Interviewer: The target is a BrnT family toxin from Rhizobium, with the sequence MKITWDERKRLANFDKHGLDFAELDADFFLAALLQPAKLGRFKAIGRRHDGTTAVIFAVLGREAVSVISMRPAHKAERSLLNDKEN

The starting minibinder is QESFLARLILFKRTVIAEIKAGEKVDKERFYKTIDEFLEEAKGNPELVEKVKEAKKEMEEKFSQ

Modelled complex:
């Protein structure tokens, strides 16, 4: 599985949130809580070494994902992940 | 083989997420994608079986 992004979005996201798209791997997406988002996108809510993270992504065929944004998870999103795990 | 399984699992999980959210599955795209996985798995019985298992699990969700 390939993980791709727009480089300008990666830099802007890092500037805004201190989170780097390049640190995402397949295991994050495979373990995350997935929800549909608008415009045919998905939200992945998952644990990382530095806390719980929400990632918006699009699926590109069956080969890749395109990362659109990455931010700290909100309280409600963290609660949803805790409920799934328990 | 590991990349194949990761892509198959992600595909399954995104389809199931759409079903659970009450979204209508595009069945033409679903079956086309499954056929593409089966063609890629051709000659590897373990991978073919994994695709068939994922297909069946997702089809069972269509009626829920």
């Amino acid at each position: 599985m390939k993980i791709t992004w727009d480089e300008r979005k990666r830099l802007a996201n890092f500037d805004k949130h201190g989170l780097d798209f390049a640190e995402l791997d397949a295991d994050f997406f495979l373990a995350a809580l997935l929800q549909p988002a608008k415009l045919g996108r998905f939200k992945a809510i998952g644990r990382r070494h530095d806390g719980t993270t929400a990632v918006i992504f699009a699926v590109l065929g069956r080969e890749a994902v395109s990362v659109i944004s990455m931010r700290p998870a909100h309280k409600a999103e963290r609660s949803l992940l805790n409920d799934k795990e328990n | 083989q590991e990349s194949f399984l990761a892509r198959l699992i992600l595909f399954k999980r995104t389809v199931i997420a759409e079903i659970k959210a009450g979204e209508k599955v595009d069945k033409e795209r679903f079956y086309k994608t499954i056929d593409e996985f089966l063609e890629e798995a051709k000659g590897n019985p373990e991978l073919v079986e994994k695709v068939k298992e994922a297909k069946k699990e997702m089809e069972e969700k269509f009626s829920q």

Designer: The structures and binding effects here are model predictions, so experiments might show something different.

Interviewer: The first candidate makes the edits S3→G and R13→P in the binder's first helix. How does it fare?

Designer: It ranks far lower than the start, which remains the parent. In the parent, S3 hydrogen-bonds to the backbone of target M1, while R13 bonds to the backbone of target F29, L30 and A32 and rests against L34. The candidate cannot be placed reliably on the target. Proline and glycine both tend to destabilize helices, so either edit could contribute.

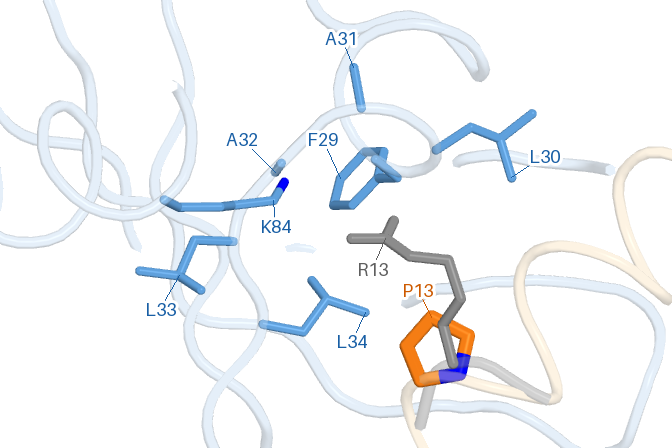
R13→P overlaid on the parent's pose near target F29, L30, A32 and L34, with the old side chain gray, the new one orange and target residues blue. Each close-up shows one of several predicted models, with close polar atoms joined by dashes; the text follows the consensus of the predictions, so the two can differ.

Interviewer: What about S3→D with K20→D?

Designer: The modelled interface improves, and this becomes the parent. D3 keeps the hydrogen bond to the backbone of target M1, and position 20, farther along the same helix, has no lasting target contact before or after. The contacts don't explain the gain or reveal which edit supplies it.

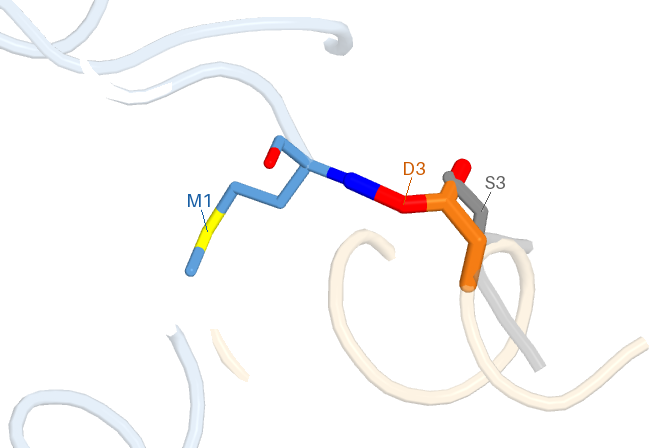
S3→D beside target M1.

Interviewer: How does R13→I with E36→D compare?

Designer: It is a large predicted loss, with no dependable binding arrangement. Isoleucine's side chain cannot make arginine's hydrogen bonds to the target backbone. In the binder's second helix, the parent's E36 forms a salt bridge with target R62, which a shorter aspartate may struggle to reach. These effects can't be separated here.

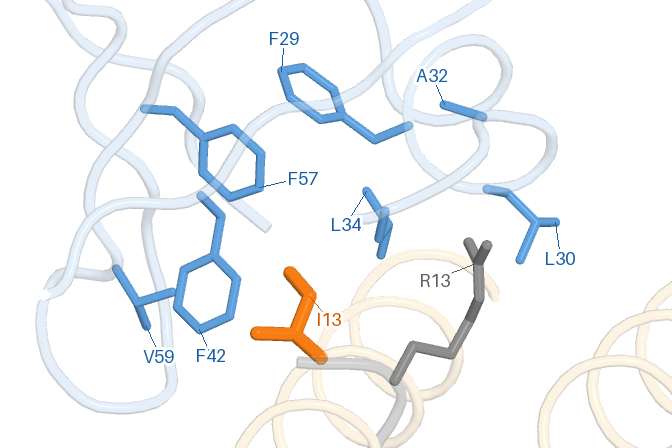
R13→I among target F29, L30, A32, L34 and F42.

Interviewer: And D3→M together with I9→Y?

Designer: That pair is inferior by the score. Methionine lies against target M1 without aspartate's hydrogen bond. In the first helix, I9 sits against target L30, whereas tyrosine only grazes it despite being larger. Either change could account for the decline.

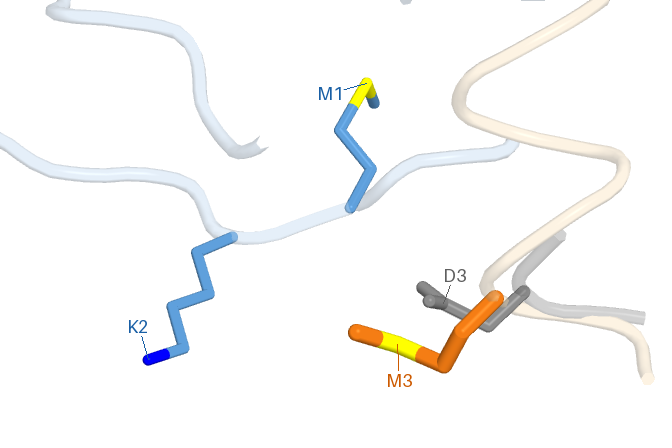
D3→M next to target M1 and K2.

Interviewer: What does T14→A do alone?

Designer: It is predicted to impair binding. Both threonine and alanine touch target F42 from the middle of the first helix. Alanine is smaller, so it probably covers this aromatic side chain, which projects from a target strand, less fully.

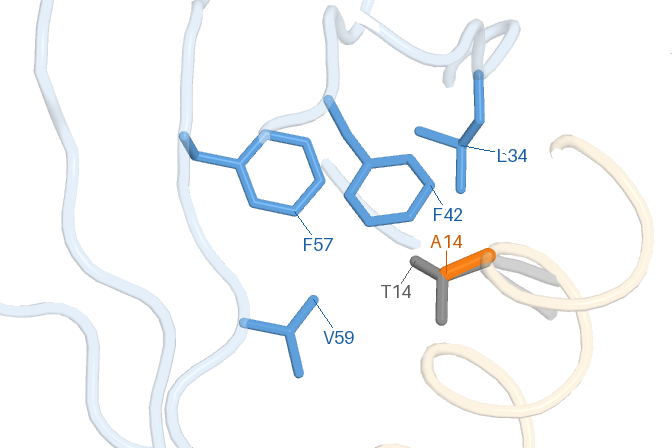
T14→A with target L34, F42, F57 and V59.

Interviewer: How does D3→L turn out?

Designer: The modelled interface deteriorates sharply. The hydrogen bond to target M1 gives way to a glancing contact, although binder T33 now meets target R62. Leucine, like methionine, offers no polar group to replace that bond, which suggests that hydrogen bonding matters more here than hydrophobic bulk.

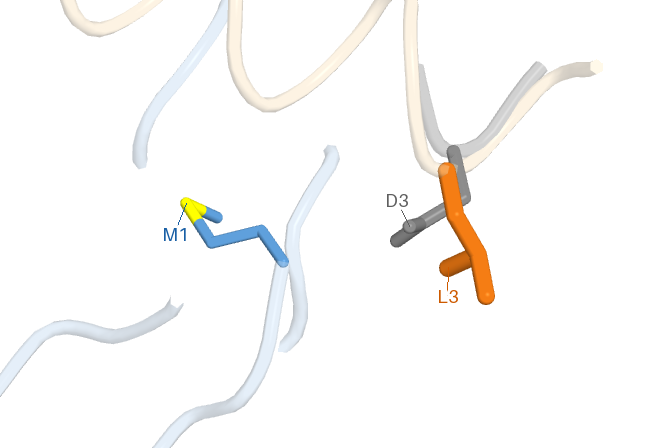
D3→L beside target M1.

Interviewer: What happens with A17→M and E18→Y?

Designer: The candidate ranks far lower, and its position on the target is uncertain. Late in the parent's first helix, A17 rests on target L34 and E18 on target F42. Both replacements are bulkier and might crowd those strands, but neither is isolated.

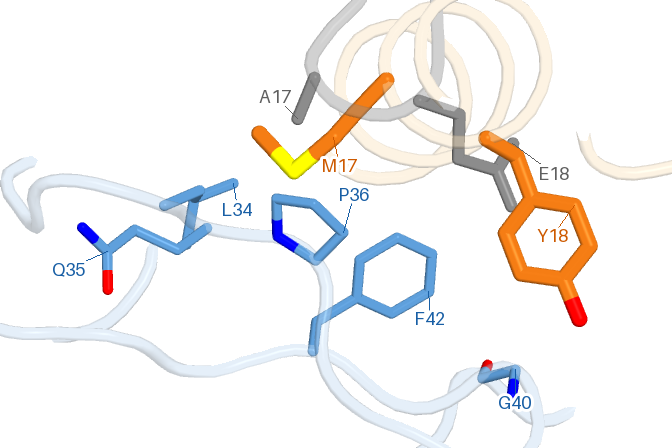
A17→M and E18→Y facing target L34, Q35, P36 and F42.

Interviewer: And if R13→V is paired with E18→R?

Designer: That is predicted to impair binding severely, and no trustworthy pose emerges. Valine lacks the reach and hydrogen-bond donors that R13 offers the target backbone. Arginine at 18 also reverses the charge beside target F42, so the cause may be shared.

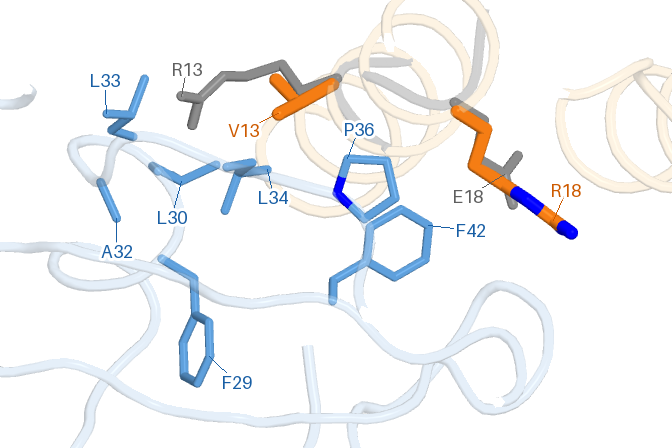
R13→V and E18→R overlaid on the parent's pose near target L30, A32, L34 and F42.

Interviewer: What about A17→Y by itself?

Designer: It is far inferior by the score. Alanine fits against target L34, while the tyrosine version has no reliable placement. The likely reason is that the helix passes too close to the target strand for a large side chain, which would also fit the earlier candidate containing methionine here.

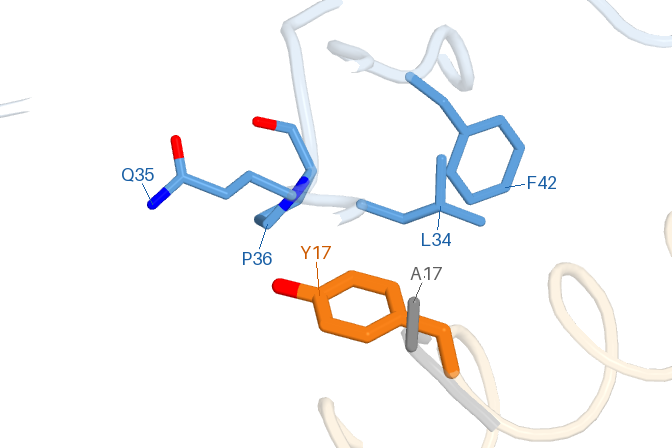
A17→Y near target L34, Q35, P36 and F42.

Interviewer: How do D3→N and E18→D fare together?

Designer: They bring a large predicted loss. Yet N3 still bonds to the backbone of target M1, and D18 still touches target F42, so the contacts leave this unexplained. One edit removes a charge and the other shortens a side chain; even such conservative changes can be costly.

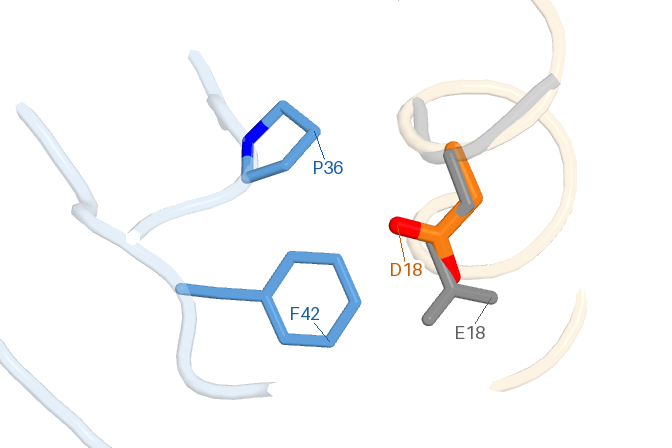
E18→D beside target P36 and F42.

Interviewer: What does T14→V give?

Designer: The ranking is essentially unchanged, so the parent keeps threonine. Valine retains the contact with target F42 and also reaches V59. It has nearly threonine's branched shape without the hydroxyl. Taken with alanine, this suggests that filling the space matters more than polarity.

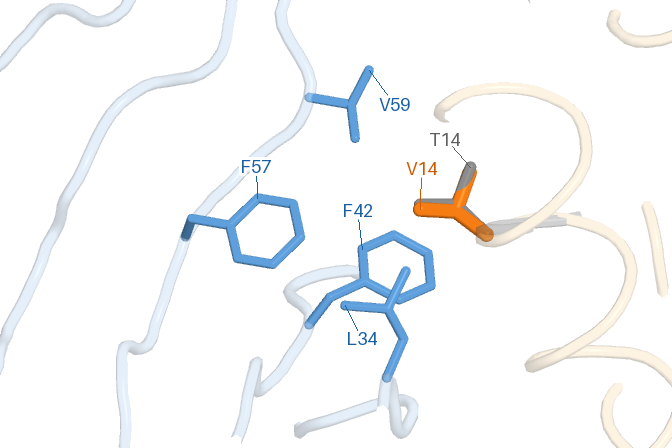
T14→V with target L34, F42, F57 and V59.

Interviewer: And R13→K?

Designer: It is predicted to improve binding, and the edit is carried into a new parent. Lysine keeps the hydrogen bonds to the backbone of target L30 and A32 and the contact with L34. It gives up the bond to target F29 but lies against L30, and binder T33 gains a contact with target R62. Lysine may fit more snugly while still donating to backbone carbonyls. Both side chains sit near the positive target K84, so that like-charge pairing persists.

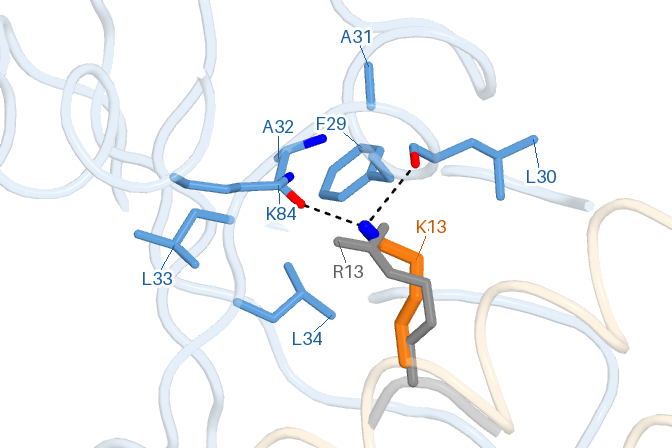
R13→K near target F29, L30, A32, L34 and K84.

Interviewer: How does I9→Q with L10→I compare with that parent?

Designer: It ranks lower. Glutamine still touches target L30, though it brings a polar amide to a hydrophobic partner. At position 10, isoleucine keeps leucine's contact with target M1 and adds F29 and L30, while binder T33 loses target R62. This pair alone cannot show which edit is responsible.

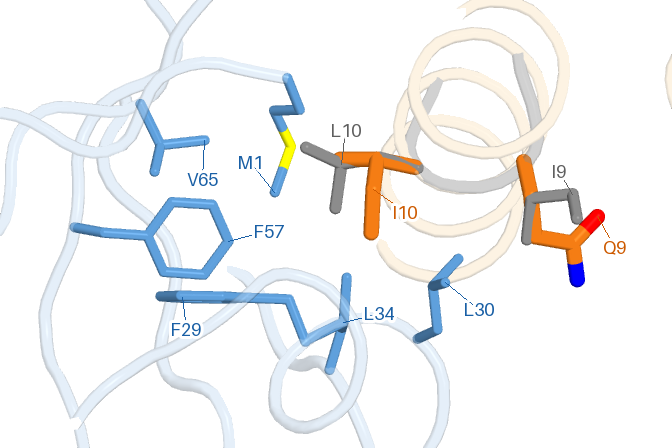
I9→Q and L10→I with target M1, F29 and L30.

Interviewer: What does L10→I do without the other edit?

Designer: The modelled interface deteriorates. Isoleucine again adds target F29 and L30 to the M1 contact. Binder A6 now meets target L30 and binder K13 bonds to the backbone of target F29, but K13 no longer lies against L30, and T33 again parts from target R62. Branching close to the helix backbone may shift neighboring residues, so added contacts need not mean a better fit.

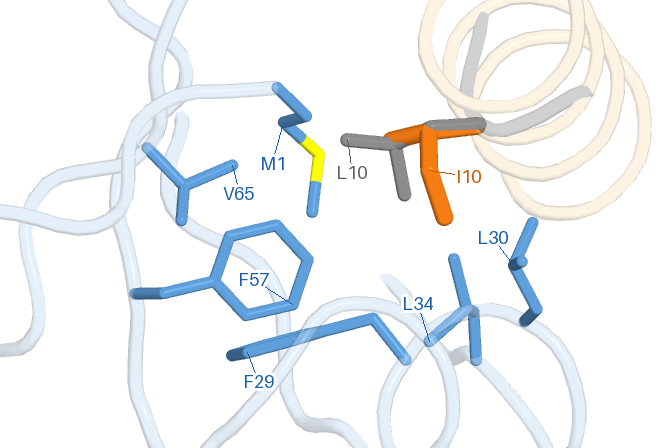
L10→I among target M1, F29, L30, F57 and V65.

Interviewer: What about T14→A, now that lysine occupies position 13?

Designer: It is again a predicted loss. Alanine still touches target F42, and binder A6 picks up target L30. The same outcome in both parents strengthens the inference that position 14 needs more than a methyl group.

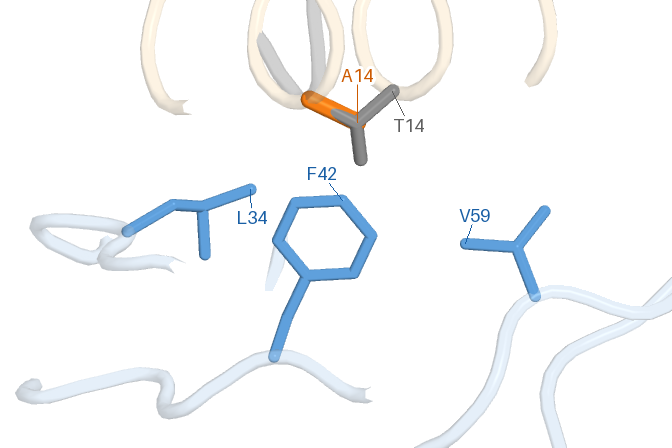
T14→A beside target L34, F42 and V59.

Interviewer: How does A17→G fare?

Designer: This candidate is inferior by the score. Where alanine rests on target L34, glycine only brushes L34 and P36. Removing the methyl group probably costs both packing and helix stability. With larger residues also ranking lower, alanine appears well matched to the space.

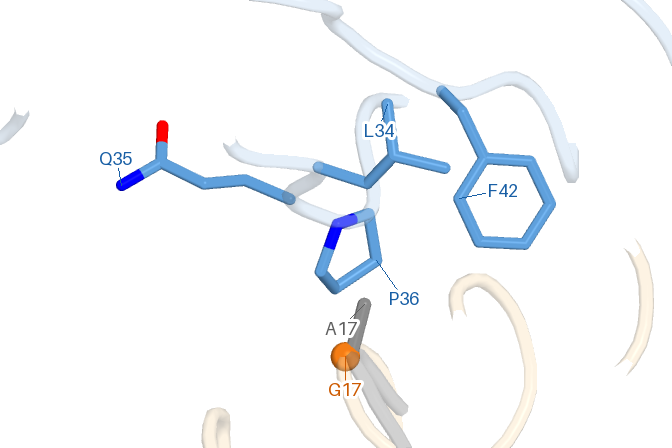
A17→G facing target L34, Q35, P36 and F42.

Interviewer: And A6→L?

Designer: It ranks lower than the parent. Alanine, early in the first helix, hardly reaches target L30, and leucine makes fuller contact with it. That looks chemically favorable, so the contacts don't account for the result.

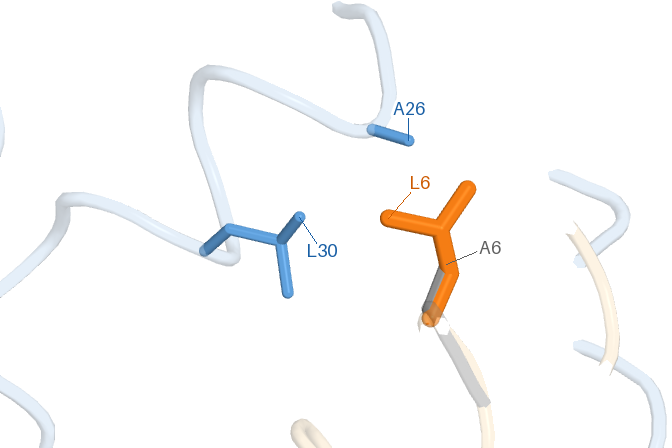
A6→L near target A26 and L30.

Interviewer: What happens with K13→L?

Designer: The predicted loss is large, and the binder adopts a different pose. Leucine contacts target L34, F42 and F57, but the hydrogen bonds to the backbone of target L30 and A32 are gone. Removing the positive charge near target K84 evidently doesn't compensate. This single edit points to a need for a hydrogen-bond donor, consistent with the candidates containing proline, isoleucine and valine here.

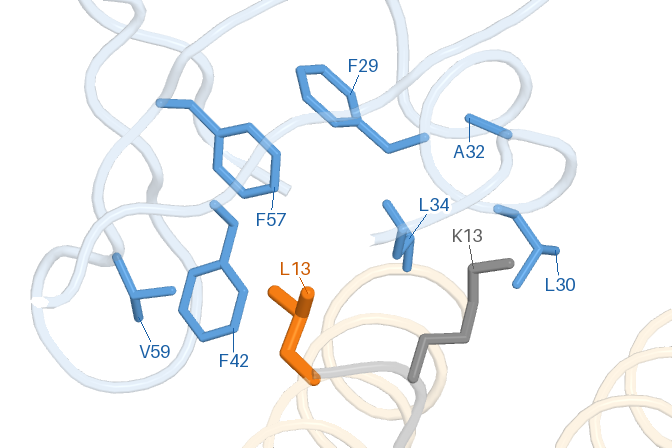
K13→L among target L30, A32, L34, F42 and F57.

Interviewer: Which design is best overall?

Designer: The one carrying S3→D, R13→K and K20→D, which ranks far higher than the start and has a confidently predicted interface. Its sequence is QEDFLARLILFKKTVIAEIDAGEKVDKERFYKTIDEFLEEAKGNPELVEKVKEAKKEMEEKFSQ

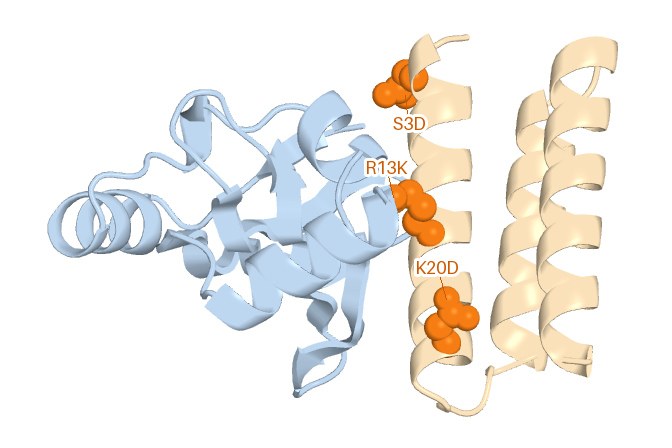
The whole final complex, with the target pale blue, the binder pale orange and the side chains that differ from the start as orange spheres.

Interviewer: What does this target want from a binder?

Designer: The predictions favor a helix that combines hydrogen bonds to the target backbone with closely sized packing. Binder position 13 does best with a long donor, lysine ahead of arginine, reaching target L30 and A32. Position 3 favors a short polar residue bonding to target M1, although aspartate's gain is never separated from K20→D.

Against the target's strands, the predictions favor alanine at binder position 17 and threonine or valine at 14. Binder I9, L10 and E18 are worth retaining against target L30, M1 and F42 respectively, though I9 and E18 change only in pairs. Binder R7, T33, E36, F37 and E40 surround target R62, with the glutamates forming salt bridges, but no candidate isolates their contributions.

The changes to avoid, by these predictions, are hydrophobic replacements at 3 or 13, bulk or glycine at 17, alanine at 14, isoleucine at 10 and leucine at 6. Extra hydrophobic contact alone is no dependable route to a better modelled interface.